A nanobody design against acetoacetate decarboxylase

The target was an acetoacetate decarboxylase from Pseudonocardiaceae. The site spanned several strands, neighbouring loops and a short stretch of helix, mixing acidic side chains with prolines and other nonpolar residues.

Target sequence: MSSPQPPRPLPATPDTTPEHGMSDHALSEYPPAPWRLTADAYLSLWTVPVADLSRLPAGERPVTVGGTAFVATAWFDYLPSGQMSYHELLSAVVVRSGLTPTATITEIWVDSPASKAGGRNLWAIPKELADLEFAHGRGFNATAVAAGAGAPAGEGVAGGEGVAGGDWIATAAFSPRPALPARVPASFAIRQESAGGPLTSAVRSSAKPGAATAAWNINPHGPLGYLAGRTPMFSAHLSGARIRFGG

Starting nanobody (VHH, 125 residues): EVQLVESGGGLVQPGGSLTLSCAASGFSILFMNMAWYRQAPGKKRELVAGITDGGSTKYMDSVKGRFTISRDNAKNSVYLQMNSLRAEDTAVYYCATAKGTNPEKRFRASRVSLWGQGTLVTVSS

Predicted structure:
């Protein structure tokens, strides 16, 4: 099975002069840093024994209380009002970094090739492609299925079996309470291992937060399996988030 | 403020041609999948043609060879050239943004993140 680490994007190179109707603005495979995105987000915070954090790079130290670490999982619905519009699921470990709130993303899936290429190349964020489905109604429901290696894309009869995706990763249902009417700013950092050493990227954001309850179903044999059977300590939603990443 | 505005609909005889235009405002289409859908009275909204941010296209079978989707990222616009029009092409046509990488799912109407207001095309003898 091919690794979920596809190759870096090819440079956008015109093979003809600009007068053939090709836009110079269409040559990039992803926007340059910083990214300005808007989103609705649904997140949960978990407490996890440090021994169960097998994916954290060796040089990172989790924030702990009594031998337990803090993990955040989040679904992002990136909206057309930002530079890119796509779905995302991530998990991140809260890590030590002086006075700046900092996390290391350990798993992340997106359904945008531009987001995958840019996140990997600009910030060493280990994005993989997945089939992500979000449904909005009285609450929020989400499903993530890994991208299937070598399987042709096709209609989803009985779901993901050998057609357009791999094995399931997680589902979640959130029951959000009304968001606060005021925007709350937040600044934090994402630190990732890269070939040139640790890379720290700033995130500045604001959103209207609200409490939520969440129910997760996690494939115990999947990449989030260490969370299977656990209950998050806290869940929330972020309405109308404005995010400046990497700048 | 974020919107898609279609234009170019109207009344046309069978065998005729129309060009639909879709202008995006308040956001850039540069890194977004775009599509045209149509809805005839009493029918479900269905994909007509889609185009990815990388330029790959998809067409419903009944319009292949007659319709062409294109994008002009510098003008922040998407177009649908419709040739050899038939009575069954009569519908309201919608421009839309879409999300996802799965070729079988990315242009499903349930995955649309933003719809235009629609433009009516009537093909009538």

All structures and effects on binding were computed predictions, not measurements. Numbering is sequential along each chain and follows no antibody scheme.

In the starting model, the binder's CDR1 lay against target Pro31, Pro80 and Met84, while CDR3 reached target Asp77, Asp111, Asp131 and Glu133. Each mutant was made from, and compared with, the best design so far, called the parent sequence. All mutations were in the binder.

In this binder, p.Asn102Arg was predicted to reduce binding greatly. In CDR3, Asn102 had hydrogen-bonded to target Asp131. Arginine formed a salt bridge there and touched target Ala147, but the binder shifted and its Thr101 left target Pro113. The longer side chain may have cost more in fit than it gained in charge pairing.

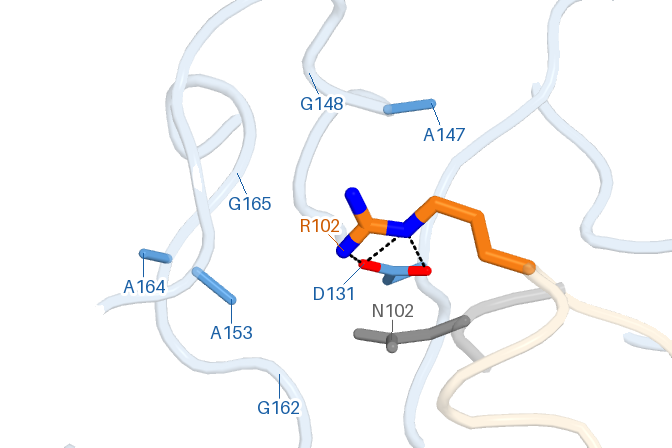
The p.Asn102Arg site near target Asp131 and Ala147, with the old side chain gray, the new one orange and target residues blue. Each close-up shows one of several predicted models, with close polar atoms joined by dashes; the description keeps to bonds found in a majority of the models.

Predicted binding after p.Leu30Ile and p.Ser113Pro was about unchanged, and the parent sequence was kept. CDR1 position 30 made no lasting contact with either side chain. In CDR3, proline rested against target Pro80 as serine had, although binder Phe27 lost its contact with that residue.

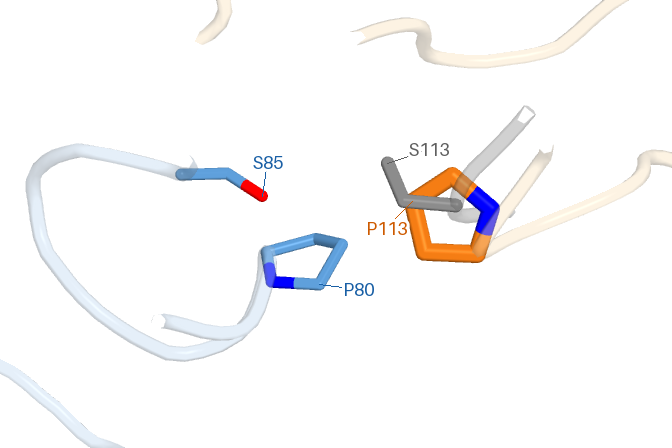
The p.Ser113Pro site with target Pro80 and Ser85.

The p.Arg111Val mutant, set against the parent sequence, was modelled as a weaker binder. In CDR3, Arg111 had formed salt bridges with target Asp111, Asp131 and Glu133 and a hydrogen bond to the backbone of target Leu132. The short, uncharged valine kept none of these. Binder Lys105 and Arg108 picked up target Glu133, apparently without making up the loss.

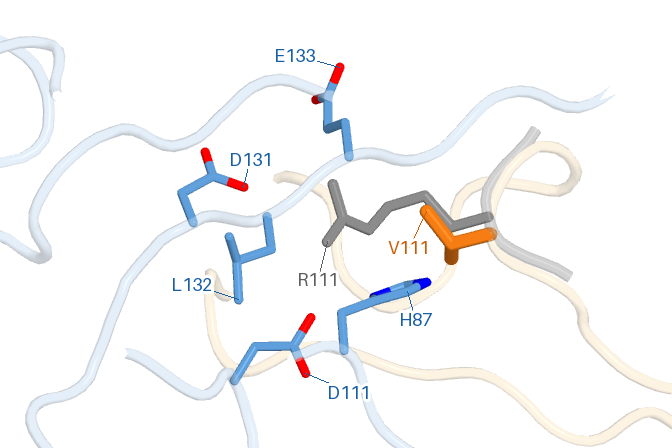
The p.Arg111Val site with target Asp111, Asp131, Leu132 and Glu133.

Together, p.Met32Gln and p.Asn102Gly were predicted to reduce binding sharply. Met32 in CDR1 had lain against target Pro80, Met84 and Ser85, and binder Asn102 had bonded to target Asp131. The mutant could not be placed reliably. Added polarity at a largely nonpolar contact, a lost hydrogen bond or a looser CDR3 could each have contributed.

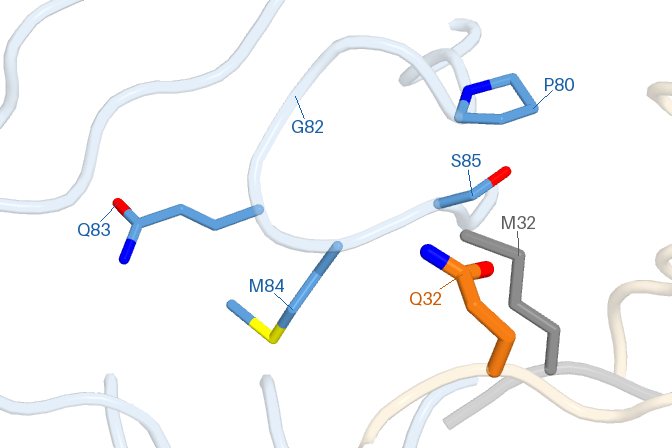
The p.Met32Gln site with target Pro80, Met84 and Ser85.

Computed binding after p.Thr101Val improved, and this mutant became the parent sequence. Valine kept this CDR3 position against target Asp111 and Pro113, and added packing and a backbone-to-backbone hydrogen bond with target Val163. Exchanging a hydroxyl for a methyl probably suited the nonpolar neighbours, even though binder Arg111 lost its bond to target Leu132.

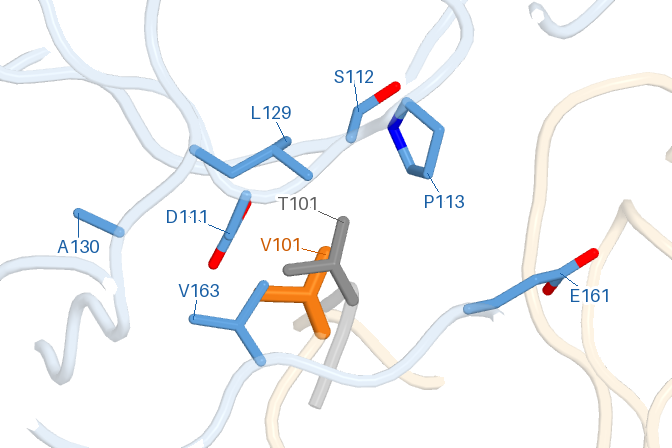
The p.Thr101Val site with target Asp111, Pro113 and Val163.

The p.Lys99Phe mutant was predicted to be a far weaker binder than its parent. Lys99 in CDR3 had paired with target Asp77, hydrogen-bonded to the backbone of target Tyr78 and run alongside target Ser85, Tyr86 and His87. A phenyl ring can supply neither polar interaction, which may be why no dependable binding arrangement emerged.

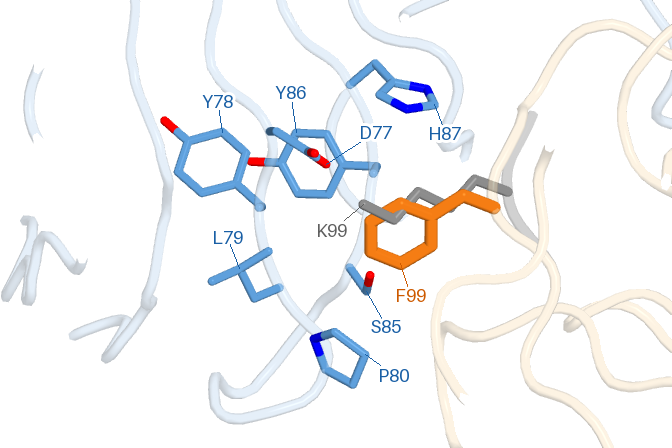
The p.Lys99Phe mutant laid onto the parent's pose, with target Asp77, Tyr78 and His87.

In this binder, p.Phe31Trp did not appreciably alter predicted binding and was not retained. Both rings at this CDR1 position met target Tyr30, Pro31, Met84 and Ala114. The patch seemed to accept a larger aromatic, with some movement of the binder, without rewarding it.

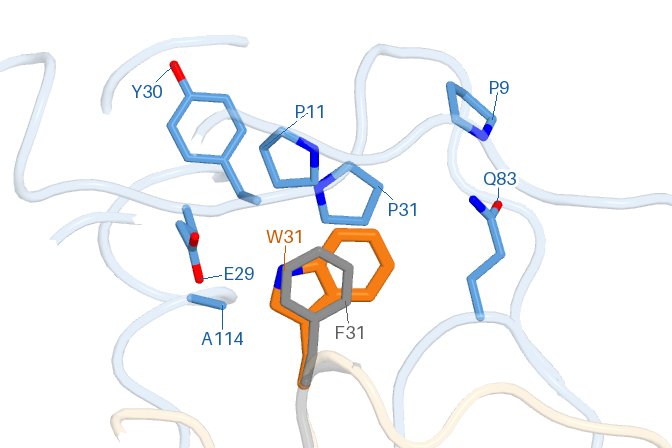
The p.Phe31Trp site near target Tyr30, Pro31 and Ala114, with the old binder laid onto the new pose.

Modelled binding after p.Arg106Lys and p.Arg111Thr, both in CDR3, was reduced. Arg106 had only grazed target Glu161 and Gly162, whereas Arg111 had formed salt bridges with target Asp131 and Glu133. Neither replacement held a contact. The earlier valine mutant pointed to position 111 as the likelier cause, though position 106 was not tested alone.

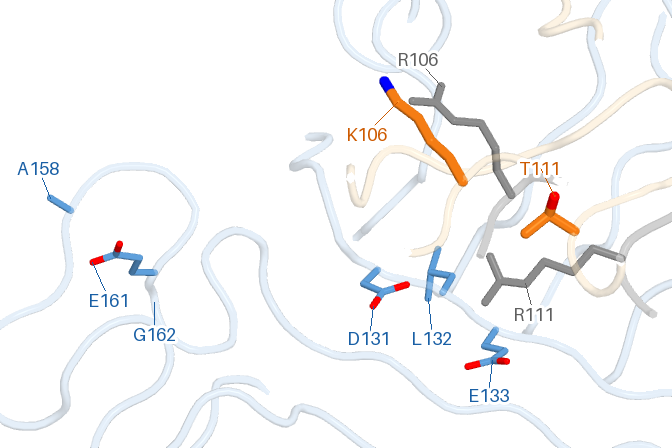
The p.Arg111Thr and p.Arg106Lys sites with target Asp131, Glu133, Glu161 and Gly162.

The p.Gly54Arg mutant was computed to be a stronger binder and became the parent sequence. Glycine at this CDR2 position had made no stable contact, and arginine only brushed target Pro113 in a shifted pose. The contacts did not explain the gain.

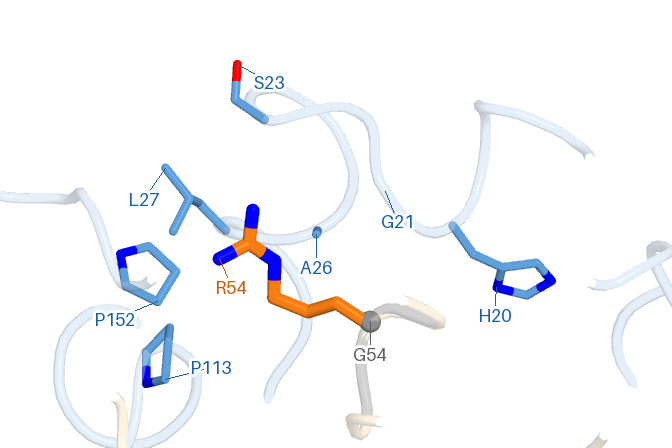
The p.Gly54Arg site near target Leu27 and Pro113, with the old binder laid onto the new pose.

Combining p.Phe31Gln and p.Val101Arg was predicted to weaken binding severely. Binder Phe31 had covered the patch around target Tyr30, Pro31 and Met84, while binder Val101 had sat against target Asp111 and Pro113. No convincing complex was obtained. Making both hydrophobic residues polar plausibly undermined the packing, but their effects could not be separated.

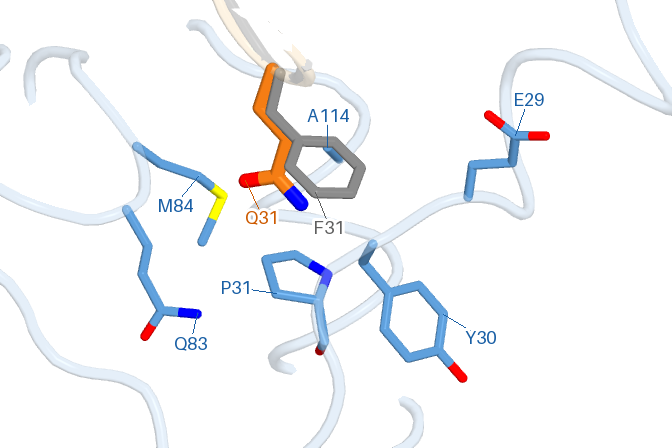
The p.Phe31Gln site near target Tyr30, Pro31 and Met84, with the mutant laid onto the parent's pose.

Expected binding after p.Gly100Arg was greatly reduced. Gly100 in CDR3 had lightly touched target Asp111. Despite the prospect of a salt bridge, the mutant had no well-defined position on the target, suggesting too little room or a backbone shape that needed glycine.

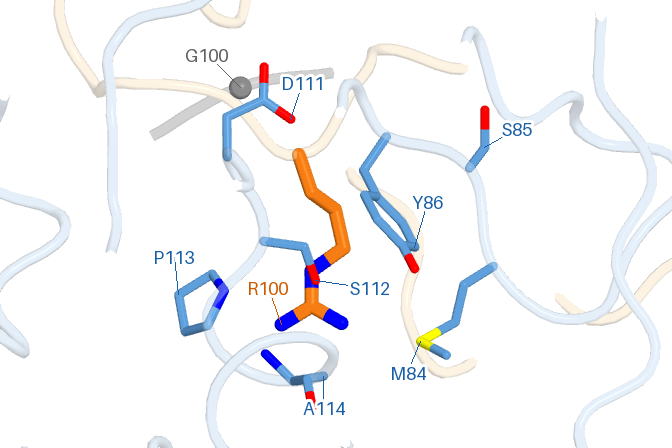
The p.Gly100Arg mutant laid onto the parent's pose, with target Tyr86, Asp111 and Pro113.

The p.Arg54Leu mutant, set against the parent sequence, was a weaker binder in the prediction. Leucine packed against target Ser28, Pro113 and Glu161, where arginine had hardly made contact, so more contact did not mean a better design. Arginine's charge may have helped at a distance from this acidic surface, which would also fit its advantage over glycine.

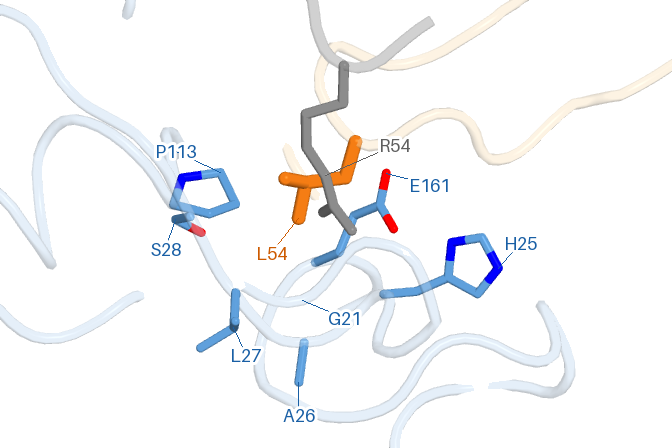
The p.Arg54Leu site with target Ser28, Pro113 and Glu161.

In this binder, p.Lys99Arg with p.Val101Tyr boosted predicted binding, and both entered the parent sequence. Arg99 kept lysine's contacts and added a hydrogen bond to target His87. Tyr101 stayed against target Asp111 and Pro113, made a backbone-to-backbone hydrogen bond with the former, and extended over target Leu129, Ala130, Asp131 and Ala147. As the pose moved, binder Arg111 exchanged target Asp131 for Asp111, and binder Phe31 left target Met84. The guanidinium's extra bonding, the ring's broader coverage or both could have produced the gain.

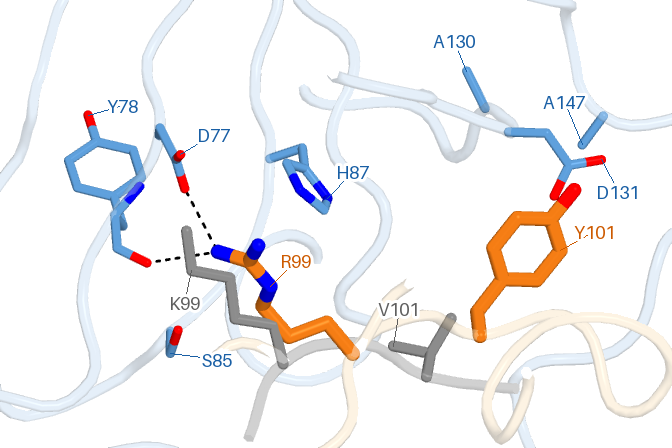
The p.Val101Tyr and p.Lys99Arg sites with target Asp77, His87, Ala130, Asp131 and Ala147.

Predicted binding after p.Arg99Lys and p.Ser113Ala was reduced. Lysine kept the salt bridge to target Asp77 but lacked the hydrogen bond to target His87, while alanine still met target Pro80. Binder Tyr101 also slipped off target Ala147. This suggested that arginine contributed at position 99, although the accompanying mutation left that unproven.

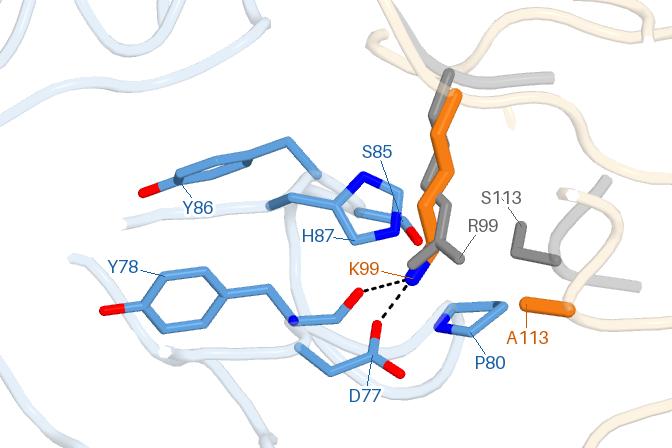
The p.Arg99Lys and p.Ser113Ala sites with target Asp77, Pro80 and His87.

The mutant carrying p.Ser28Asp and p.Phe31Met in CDR1 was modelled as a much weaker binder. Binder position 28 had no persistent contact before or after. Methionine touched target Pro31 and Met84 but gave up the ring's contacts with target Glu29 and Tyr30. Lost aromatic packing or added negative charge near an acidic target may have been responsible.

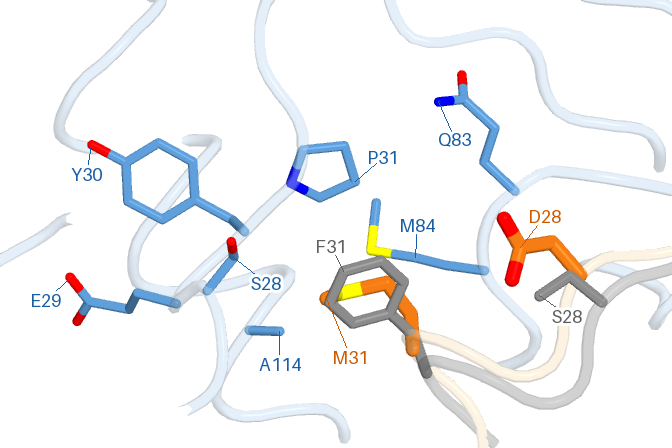
The p.Phe31Met and p.Ser28Asp sites with target Glu29, Tyr30, Pro31 and Met84.

In this binder, p.Gly100Asn was predicted to reduce binding greatly. Asparagine skimmed target Asp111 just as glycine had, but the pose changed and binder Asn102 lost its hydrogen bond to target Asp131. As with arginine here, adding a side chain probably disturbed the seating of CDR3.

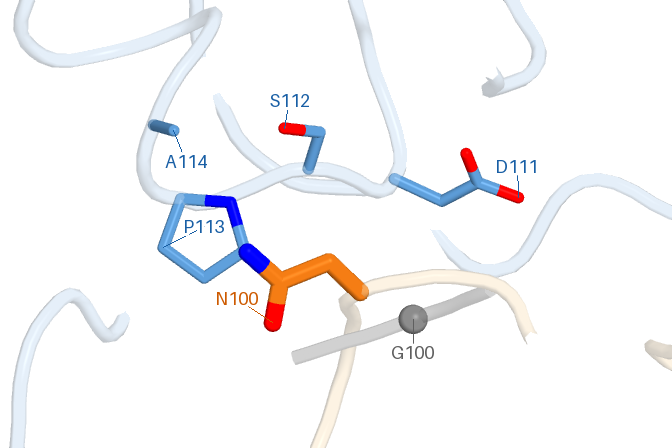
The p.Gly100Asn site near target Asp111 and Pro113, with the old binder laid onto the new pose.

The best design carried p.Gly54Arg, p.Lys99Arg and p.Thr101Tyr relative to the start. It was predicted to bind far better than the starting nanobody, with a confidently modelled interface.

Final sequence: EVQLVESGGGLVQPGGSLTLSCAASGFSILFMNMAWYRQAPGKKRELVAGITDRGSTKYMDSVKGRFTISRDNAKNSVYLQMNSLRAEDTAVYYCATARGYNPEKRFRASRVSLWGQGTLVTVSS

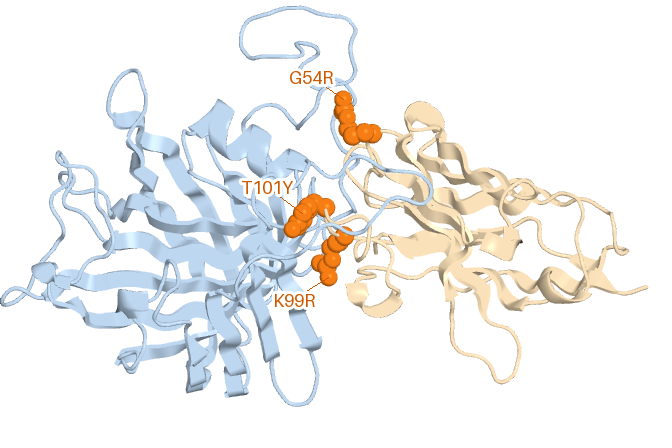
The whole final complex, with the target pale blue, the binder pale orange and side chains that differ from the start as orange spheres.

Overall, the predictions favored a CDR3 that met the target's acidic residues with long, basic side chains: Arg99 at target Asp77 and His87, and Arg111 at target Asp111 and Glu133. Between them, the preferred binder had glycine at 100, tyrosine at 101 spreading from target Pro113 to Ala147, and asparagine at 102 bonded to target Asp131. Outside CDR3, the predictions favored an aromatic at binder position 31 against target Tyr30 and Pro31, and arginine at binder position 54 despite its scant contact. Binder Met32 remained against target Pro80 and Met84. The evidence for Met32, Tyr101, arginine over lysine at 99 and the need for a ring at 31 came from paired mutations and was less direct. The predictions argued against removing the positive charge at binder position 54, 99 or 111, replacing Gly100, putting arginine at 102, or making the CDR1 packing residues polar.